Scientist: The target is a winged helix-turn-helix domain-containing protein from an unclassified Sphingorhabdus, possibly just one domain of it. The site spans a helix, strands and neighbouring loops, and the binder is a nanobody, numbered sequentially.

Target: MNRLERSVTIHEQTVILTAKEFDLTEMFFKNTDRTLSRHYIMQTIWRTTATLATRTLDMHISRVRAKLDLRSENGFRISTVFGYGYRLELRSKP

Starting binder: QVQLQESGGGLVQAGGSLRLSCAASGSISDHIYVGWYRQAPGKQREFVAISFARITAYAGSVKGRFTISRDNAKNTVYLQMNSLEPEDTAVYYCNVSRDRRDYWGQGTQVTVSA

Folding the sequences together gives this model.
Amino acid sequence: MNRLERSVTIHEQTVILTAKEFDLTEMFFKNTDRTLSRHYIMQTIWRTTATLATRTLDMHISRVRAKLDLRSENGFRISTVFGYGYRLELRSKP
Amino acid sequence: QVQLQESGGGLVQAGGSLRLSCAASGSISDHIYVGWYRQAPGKQREFVAISFARITAYAGSVKGRFTISRDNAKNTVYLQMNSLEPEDTAVYYCNVSRDRRDYWGQGTQVTVSA
């Protein structure tokens, strides 16, 4: 296993995340229902303030959505806040 | 404030098993991030296992050998560690994130001898 890869198990199914995909996932899981700006996410995960790198963020969000949302009945989704950033929303609470 | 109390570390021979426990002073529901991290001497702290909602995630080096679980009624998180190897030697830290605050235990030493 590449040391940069992480295994994620959802209902006994395994999906592989790159290191950046895992870091992004961890960040959202720790900030539920909080809107995170693109700038903040880029600075935290990629350690850059360059606005040209925001397409990298959008691509990683798309990958994380595909890997986690399609495999999960756990009641969350990552929502886009257009012009600003992203938010992990809980669809149902325990 | 959440206070975390870790237990279950110790010395074990390679191939052995340990179960770590982390008692939390506050409620931990399925939508509360809980996890185990470890730090070996001279290395950065690394992710071992996390649980959030119905998702569990494991570092590749421990997949199939370690199992995170939780008992929400007891506000306790567990890490079952099987088939231990000397490379698993580290201080293991419990992590809970709730209300946008990050809480860490003081750590419990796990030492795996050859």

Colleague: Every structure and outcome here is computed, not measured. Each design is compared with the parent sequence, the best so far.

Scientist: Would you expect T56K, in CDR2, to destabilise the complex?

Colleague: No, stability likely stays the same. Both threonine and lysine hydrogen-bond to the target's Thr9 backbone to backbone, which needs no particular side chain.

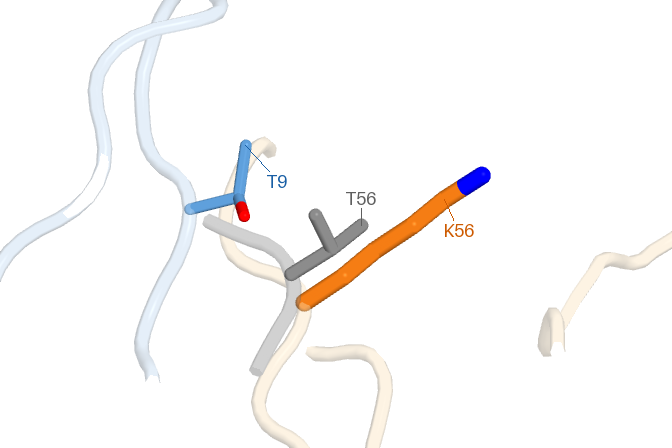
T56K beside target Thr9, with the old side chain gray, the new one orange and the target blue. These views use one predicted model apiece and draw its polar contacts as dashes; the text follows the consensus of the predictions, so the two can differ.

Scientist: Suppose I say S97Y, in CDR3, impairs recognition. True?

Colleague: True, predicted recognition suffers greatly. Tyrosine lies against target Lys30 as serine does. Binder Arg54 gains a hydrogen bond to target His11, but binder Asn95 loses its bond to Lys30. The bulky ring may crowd that lysine.

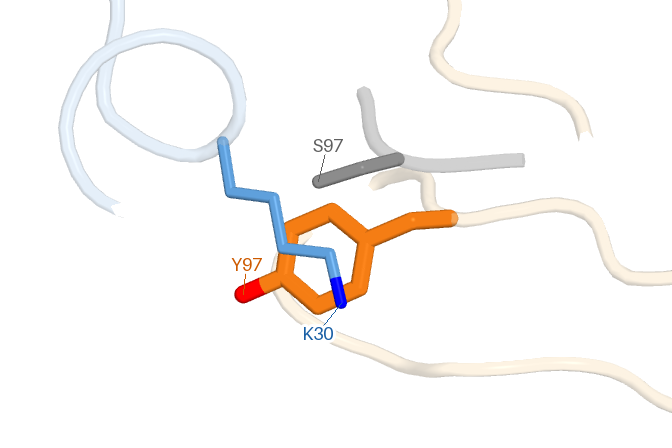
S97Y beside target Lys30.

Scientist: Does T56S with A57P make a worse binder than the parent sequence?

Colleague: Yes, far worse in the prediction, with no reliable placement on the target. In the parent, these residues meet target Thr9 and Val8. Proline might distort the backbone pairing, but the two mutations aren't tested separately.

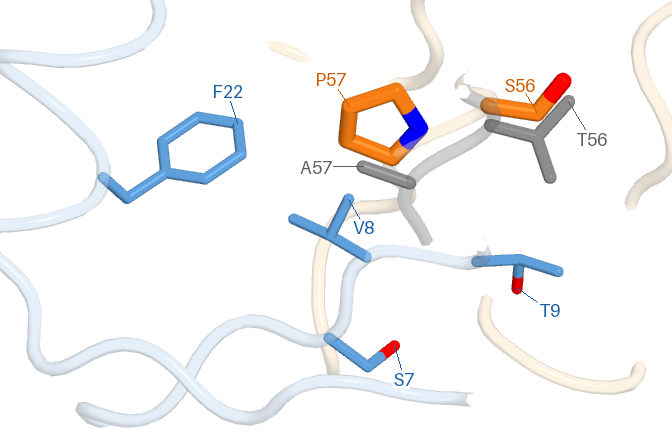
T56S and A57P with target Ser7, Val8, Thr9 and Phe22.

Scientist: With Y33M, in CDR1, is the binder stronger or weaker?

Colleague: Much weaker, as modelled, and its position becomes uncertain. Tyr33 rests against Glu26, Phe29 and Lys30 on the target's helix. Flexible methionine probably cannot replace that broad, rigid ring.

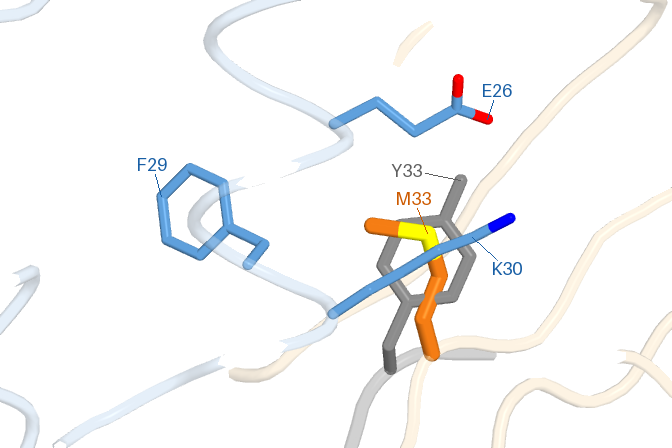
Y33M with target Glu26, Phe29 and Lys30.

Scientist: Would S29Y, A57G and N95T together destabilise the complex?

Colleague: No, predicted stability holds. Binder position 29 makes no lasting contact either way, and Gly57 only grazes target Val8, where alanine packs. Thr95 gives up the bond to target Lys30, and binder Arg54 leaves His11. So losing the Asn95 bond may not alone explain S97Y.

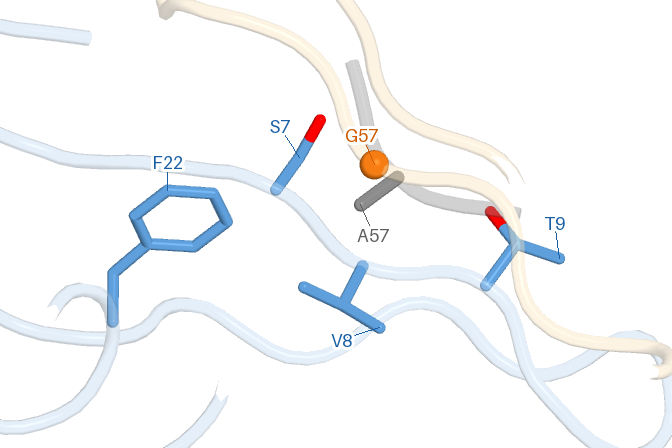
A57G with target Ser7, Val8, Thr9 and Phe22.

Scientist: T56E would impair recognition: true?

Colleague: Not true; predicted recognition is steady. The backbone bond to target Thr9 persists, and binder Arg54 gains a hydrogen bond to His11. Position 56 apparently accepts either charge.

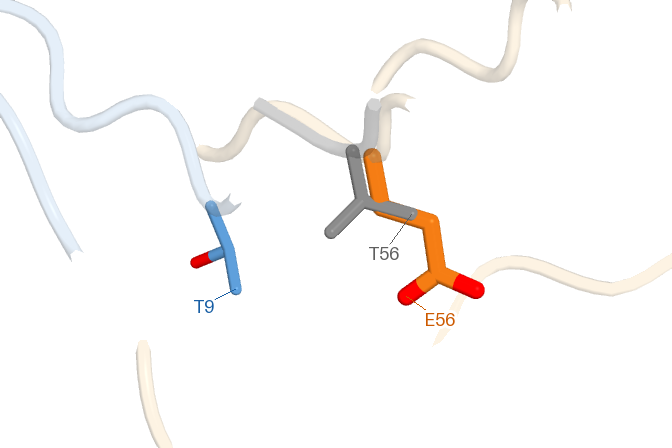
T56E beside target Thr9.

Scientist: Is the binder worse after F52L, in CDR2?

Colleague: No, it is predicted to bind better, and this becomes the parent sequence. Leucine keeps target Phe29 and Thr32 but lets go of Leu88 and Leu90. The binder shifts, giving up contacts with target Arg6, Phe22 and His11, while its Tyr58 and Gly60 gain backbone bonds to Thr9 and Ser7. That pairing along the target's strand may outweigh the lost packing.

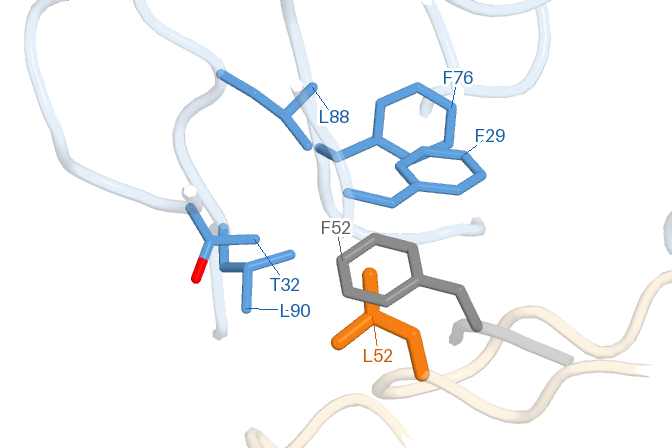
F52L with target Phe29, Thr32, Phe76, Leu88 and Leu90.

Scientist: Stronger or weaker with L52V, T56K and S97T?

Colleague: Neither; predicted binding is comparable, so the parent stays. Val52 retains only target Phe29, Lys56 skims the target as threonine does in this pose, and Thr97 still meets Lys30. Binder Ala53 picks up target Leu90 while Asp102 loses its packing on Lys30, perhaps an even trade.

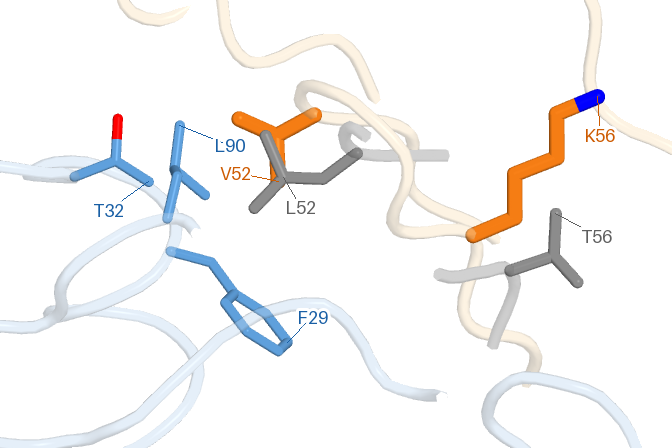
L52V and T56K with target Phe29, Thr32 and Leu90.

Scientist: Would you expect H31N, I50F and L52Y to destabilise the complex?

Colleague: No, it is likely stabilised, and all three enter the parent sequence. Asn31 settles against target Leu90, which histidine only brushes, and position 50 trades target Phe29 for Phe22. Tyr52 adds Phe76 and Leu90 to leucine's contacts and hydrogen-bonds to Thr32. The binder shifts again, losing the backbone bonds just gained. Wider aromatic packing may compensate, though no single mutation can take the credit.

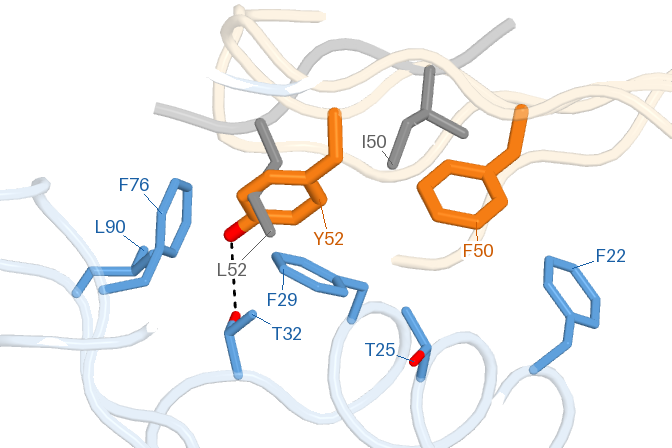
I50F and L52Y with target Phe22, Thr25, Phe29, Thr32, Phe76 and Leu90.

Scientist: S97L with D102Y, both in CDR3, would impair recognition. True?

Colleague: True, severely: the prediction finds no dependable binding position. In the parent, Ser97 touches target Lys30 and Asp102 forms a salt bridge with it. Added bulk, lost charge or both could be responsible.

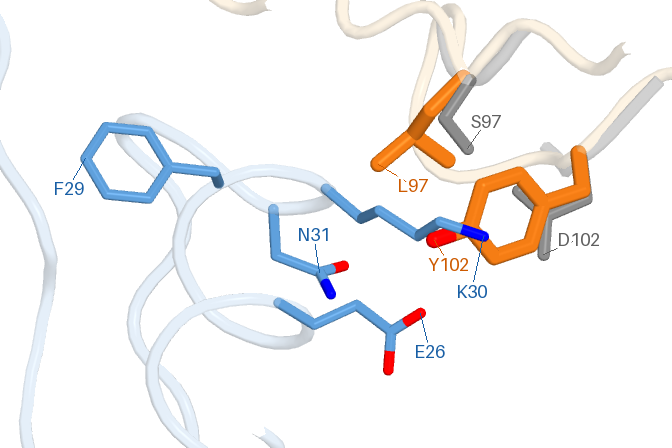
S97L and D102Y laid onto the parent's pose, with target Glu26, Phe29, Lys30 and Asn31.

Scientist: Do Y52V and T56K together make a worse binder?

Colleague: No, predicted binding improves, and both are carried forward. Valine keeps target Phe29 and Thr32, dropping tyrosine's hydrogen bond and its reach to Phe76 and Leu90. The binder slides, so the backbone of Lys56 pairs with target His11 instead of Thr9, and Tyr58 takes Thr9. Binder Ile55 and Ala57 gain packing on His11 and Ile10, while Phe50 leaves Phe22. The smaller valine may allow this pairing. Val52 and Lys56 bring no gain in the earlier design with S97T, so context seems to matter.

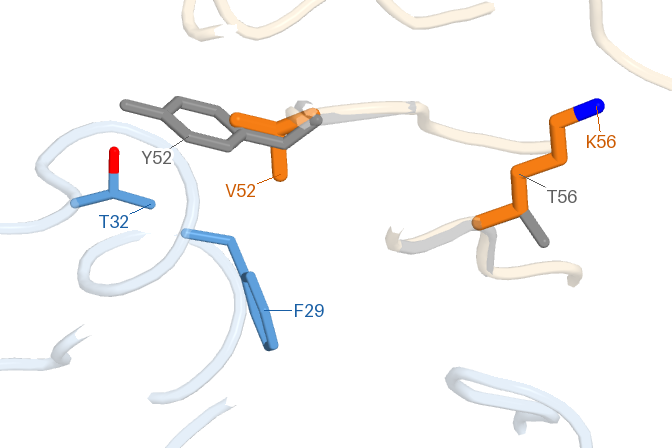
Y52V and T56K with target Phe29 and Thr32, the old binder laid onto the new pose.

Scientist: Would F50N, R54K and D102S give a stronger or weaker binder?

Colleague: Far weaker, by prediction. Asn50 hardly reaches target Phe29, where phenylalanine now packs. Lys54 loses arginine's hydrogen bond to the backbone of target Arg91, and Ser102 cannot keep the salt bridge to Lys30. The Lys56 backbone bond goes too, and any of these losses could contribute.

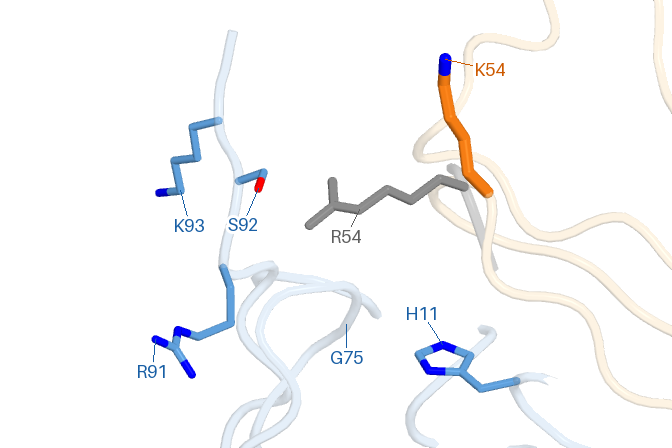
R54K with target His11, Gly75, Arg91, Ser92 and Lys93.

Scientist: Would V52W, I55D and A59N destabilise the complex?

Colleague: Yes, the modelled complex is much less stable. Trp52 adds target Leu90 and a hydrogen bond to Thr32, while position 59 remains peripheral. Asp55 hydrogen-bonds to target His11 and Ser72 and stays against Phe76, but loses isoleucine's packing on Phe29 and Gly75. The Lys56 backbone bond disappears. A charge beside aromatic rings may be costly, though the large tryptophan could also interfere.

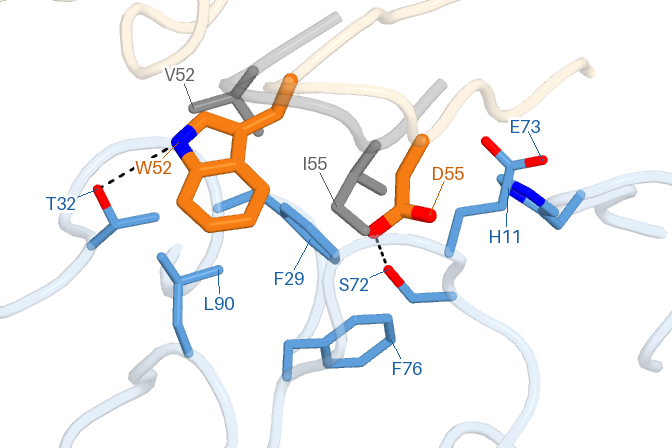
V52W and I55D with target His11, Phe29, Thr32, Ser72, Glu73, Phe76 and Leu90.

Scientist: R100Y, in CDR3, impairs recognition: true?

Colleague: Not true; predicted recognition holds level. Tyrosine keeps the packing on target Arg34 without arginine's like charge, and binder Asp99 gains a salt bridge to Arg34. The contacts don't explain why this brings no benefit.

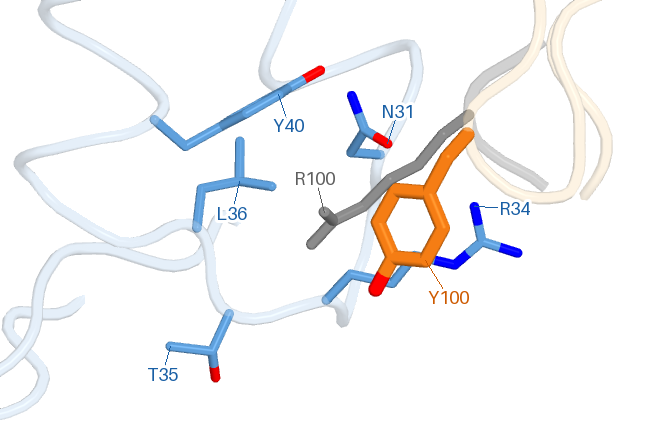
R100Y with target Asn31, Arg34, Thr35, Leu36 and Tyr40.

Scientist: Is the binder worse after Y33E and I55L?

Colleague: Yes, it is expected to bind far worse, with no trustworthy pose. Glutamate removes the ring lying on target Phe29 and Lys30, and leucine reshapes the side chain nestled among His11, Phe29, Gly75 and Phe76. Given Y33M, I suspect the lost tyrosine, but I55L isn't tested alone.

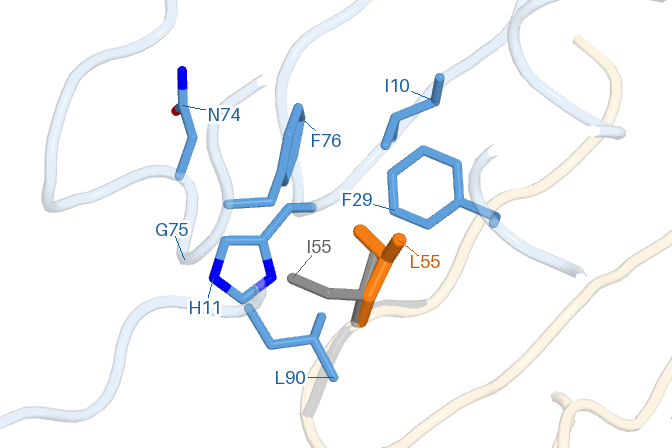
I55L laid onto the parent's pose, with target Ile10, His11, Phe29, Asn74, Gly75, Phe76 and Leu90.

Scientist: Stronger or weaker with R100H?

Colleague: Neither, in the prediction, so the parent stays. Histidine also lies against target Arg34 and relieves the like-charge pairing, which suggests that repulsion costs little.

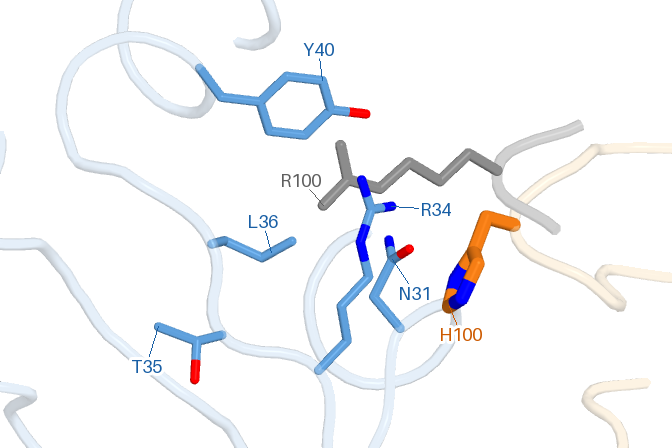
R100H with target Asn31, Arg34, Thr35, Leu36 and Tyr40.

Scientist: Which design is best overall?

Colleague: The one carrying H31N, I50F, F52V and T56K relative to the start. It is predicted to bind far better than the starting binder, with a confidently modelled interface.

Best design: QVQLQESGGGLVQAGGSLRLSCAASGSISDNIYVGWYRQAPGKQREFVAFSVARIKAYAGSVKGRFTISRDNAKNTVYLQMNSLEPEDTAVYYCNVSRDRRDYWGQGTQVTVSA

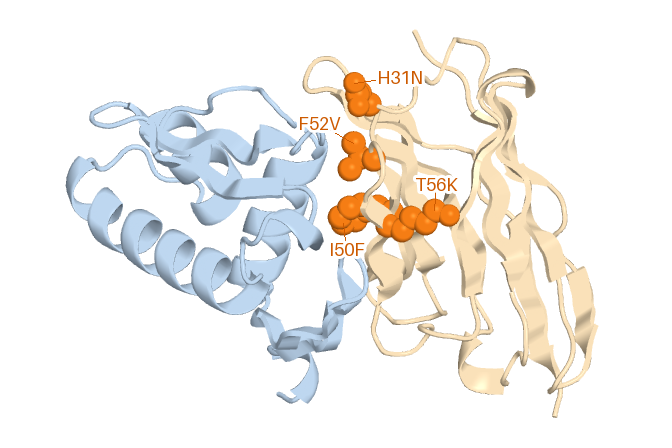
The whole final complex, with the target pale blue, the binder pale orange and side chains that differ from the start as orange spheres.

Scientist: So what does this target want from a binder?

Colleague: The predictions favor nonpolar packing around target Phe29, supplied by binder Tyr33, Phe50, Val52 and Ile55. They also favor backbone pairing of binder residues 56, 58 and 60 with target His11, Thr9 and Ser7. At 52, fit to the pose seems to matter more than size, since leucine, tyrosine and valine each feature in an improvement.

Target Lys30 appears to suit a small residue at binder position 97 and an acidic one at 102. The best design also keeps binder Tyr37 bonded to target Glu26, and Arg54 to the Arg91 backbone. The side chains at 56 and 100 look tolerant.

The predictions argue most directly against replacing the ring at 33 or adding bulk at 97. Proline at 57, polar residues at 50 or 55, lysine at 54 and loss of Asp102 also look risky, though each appears only alongside other mutations.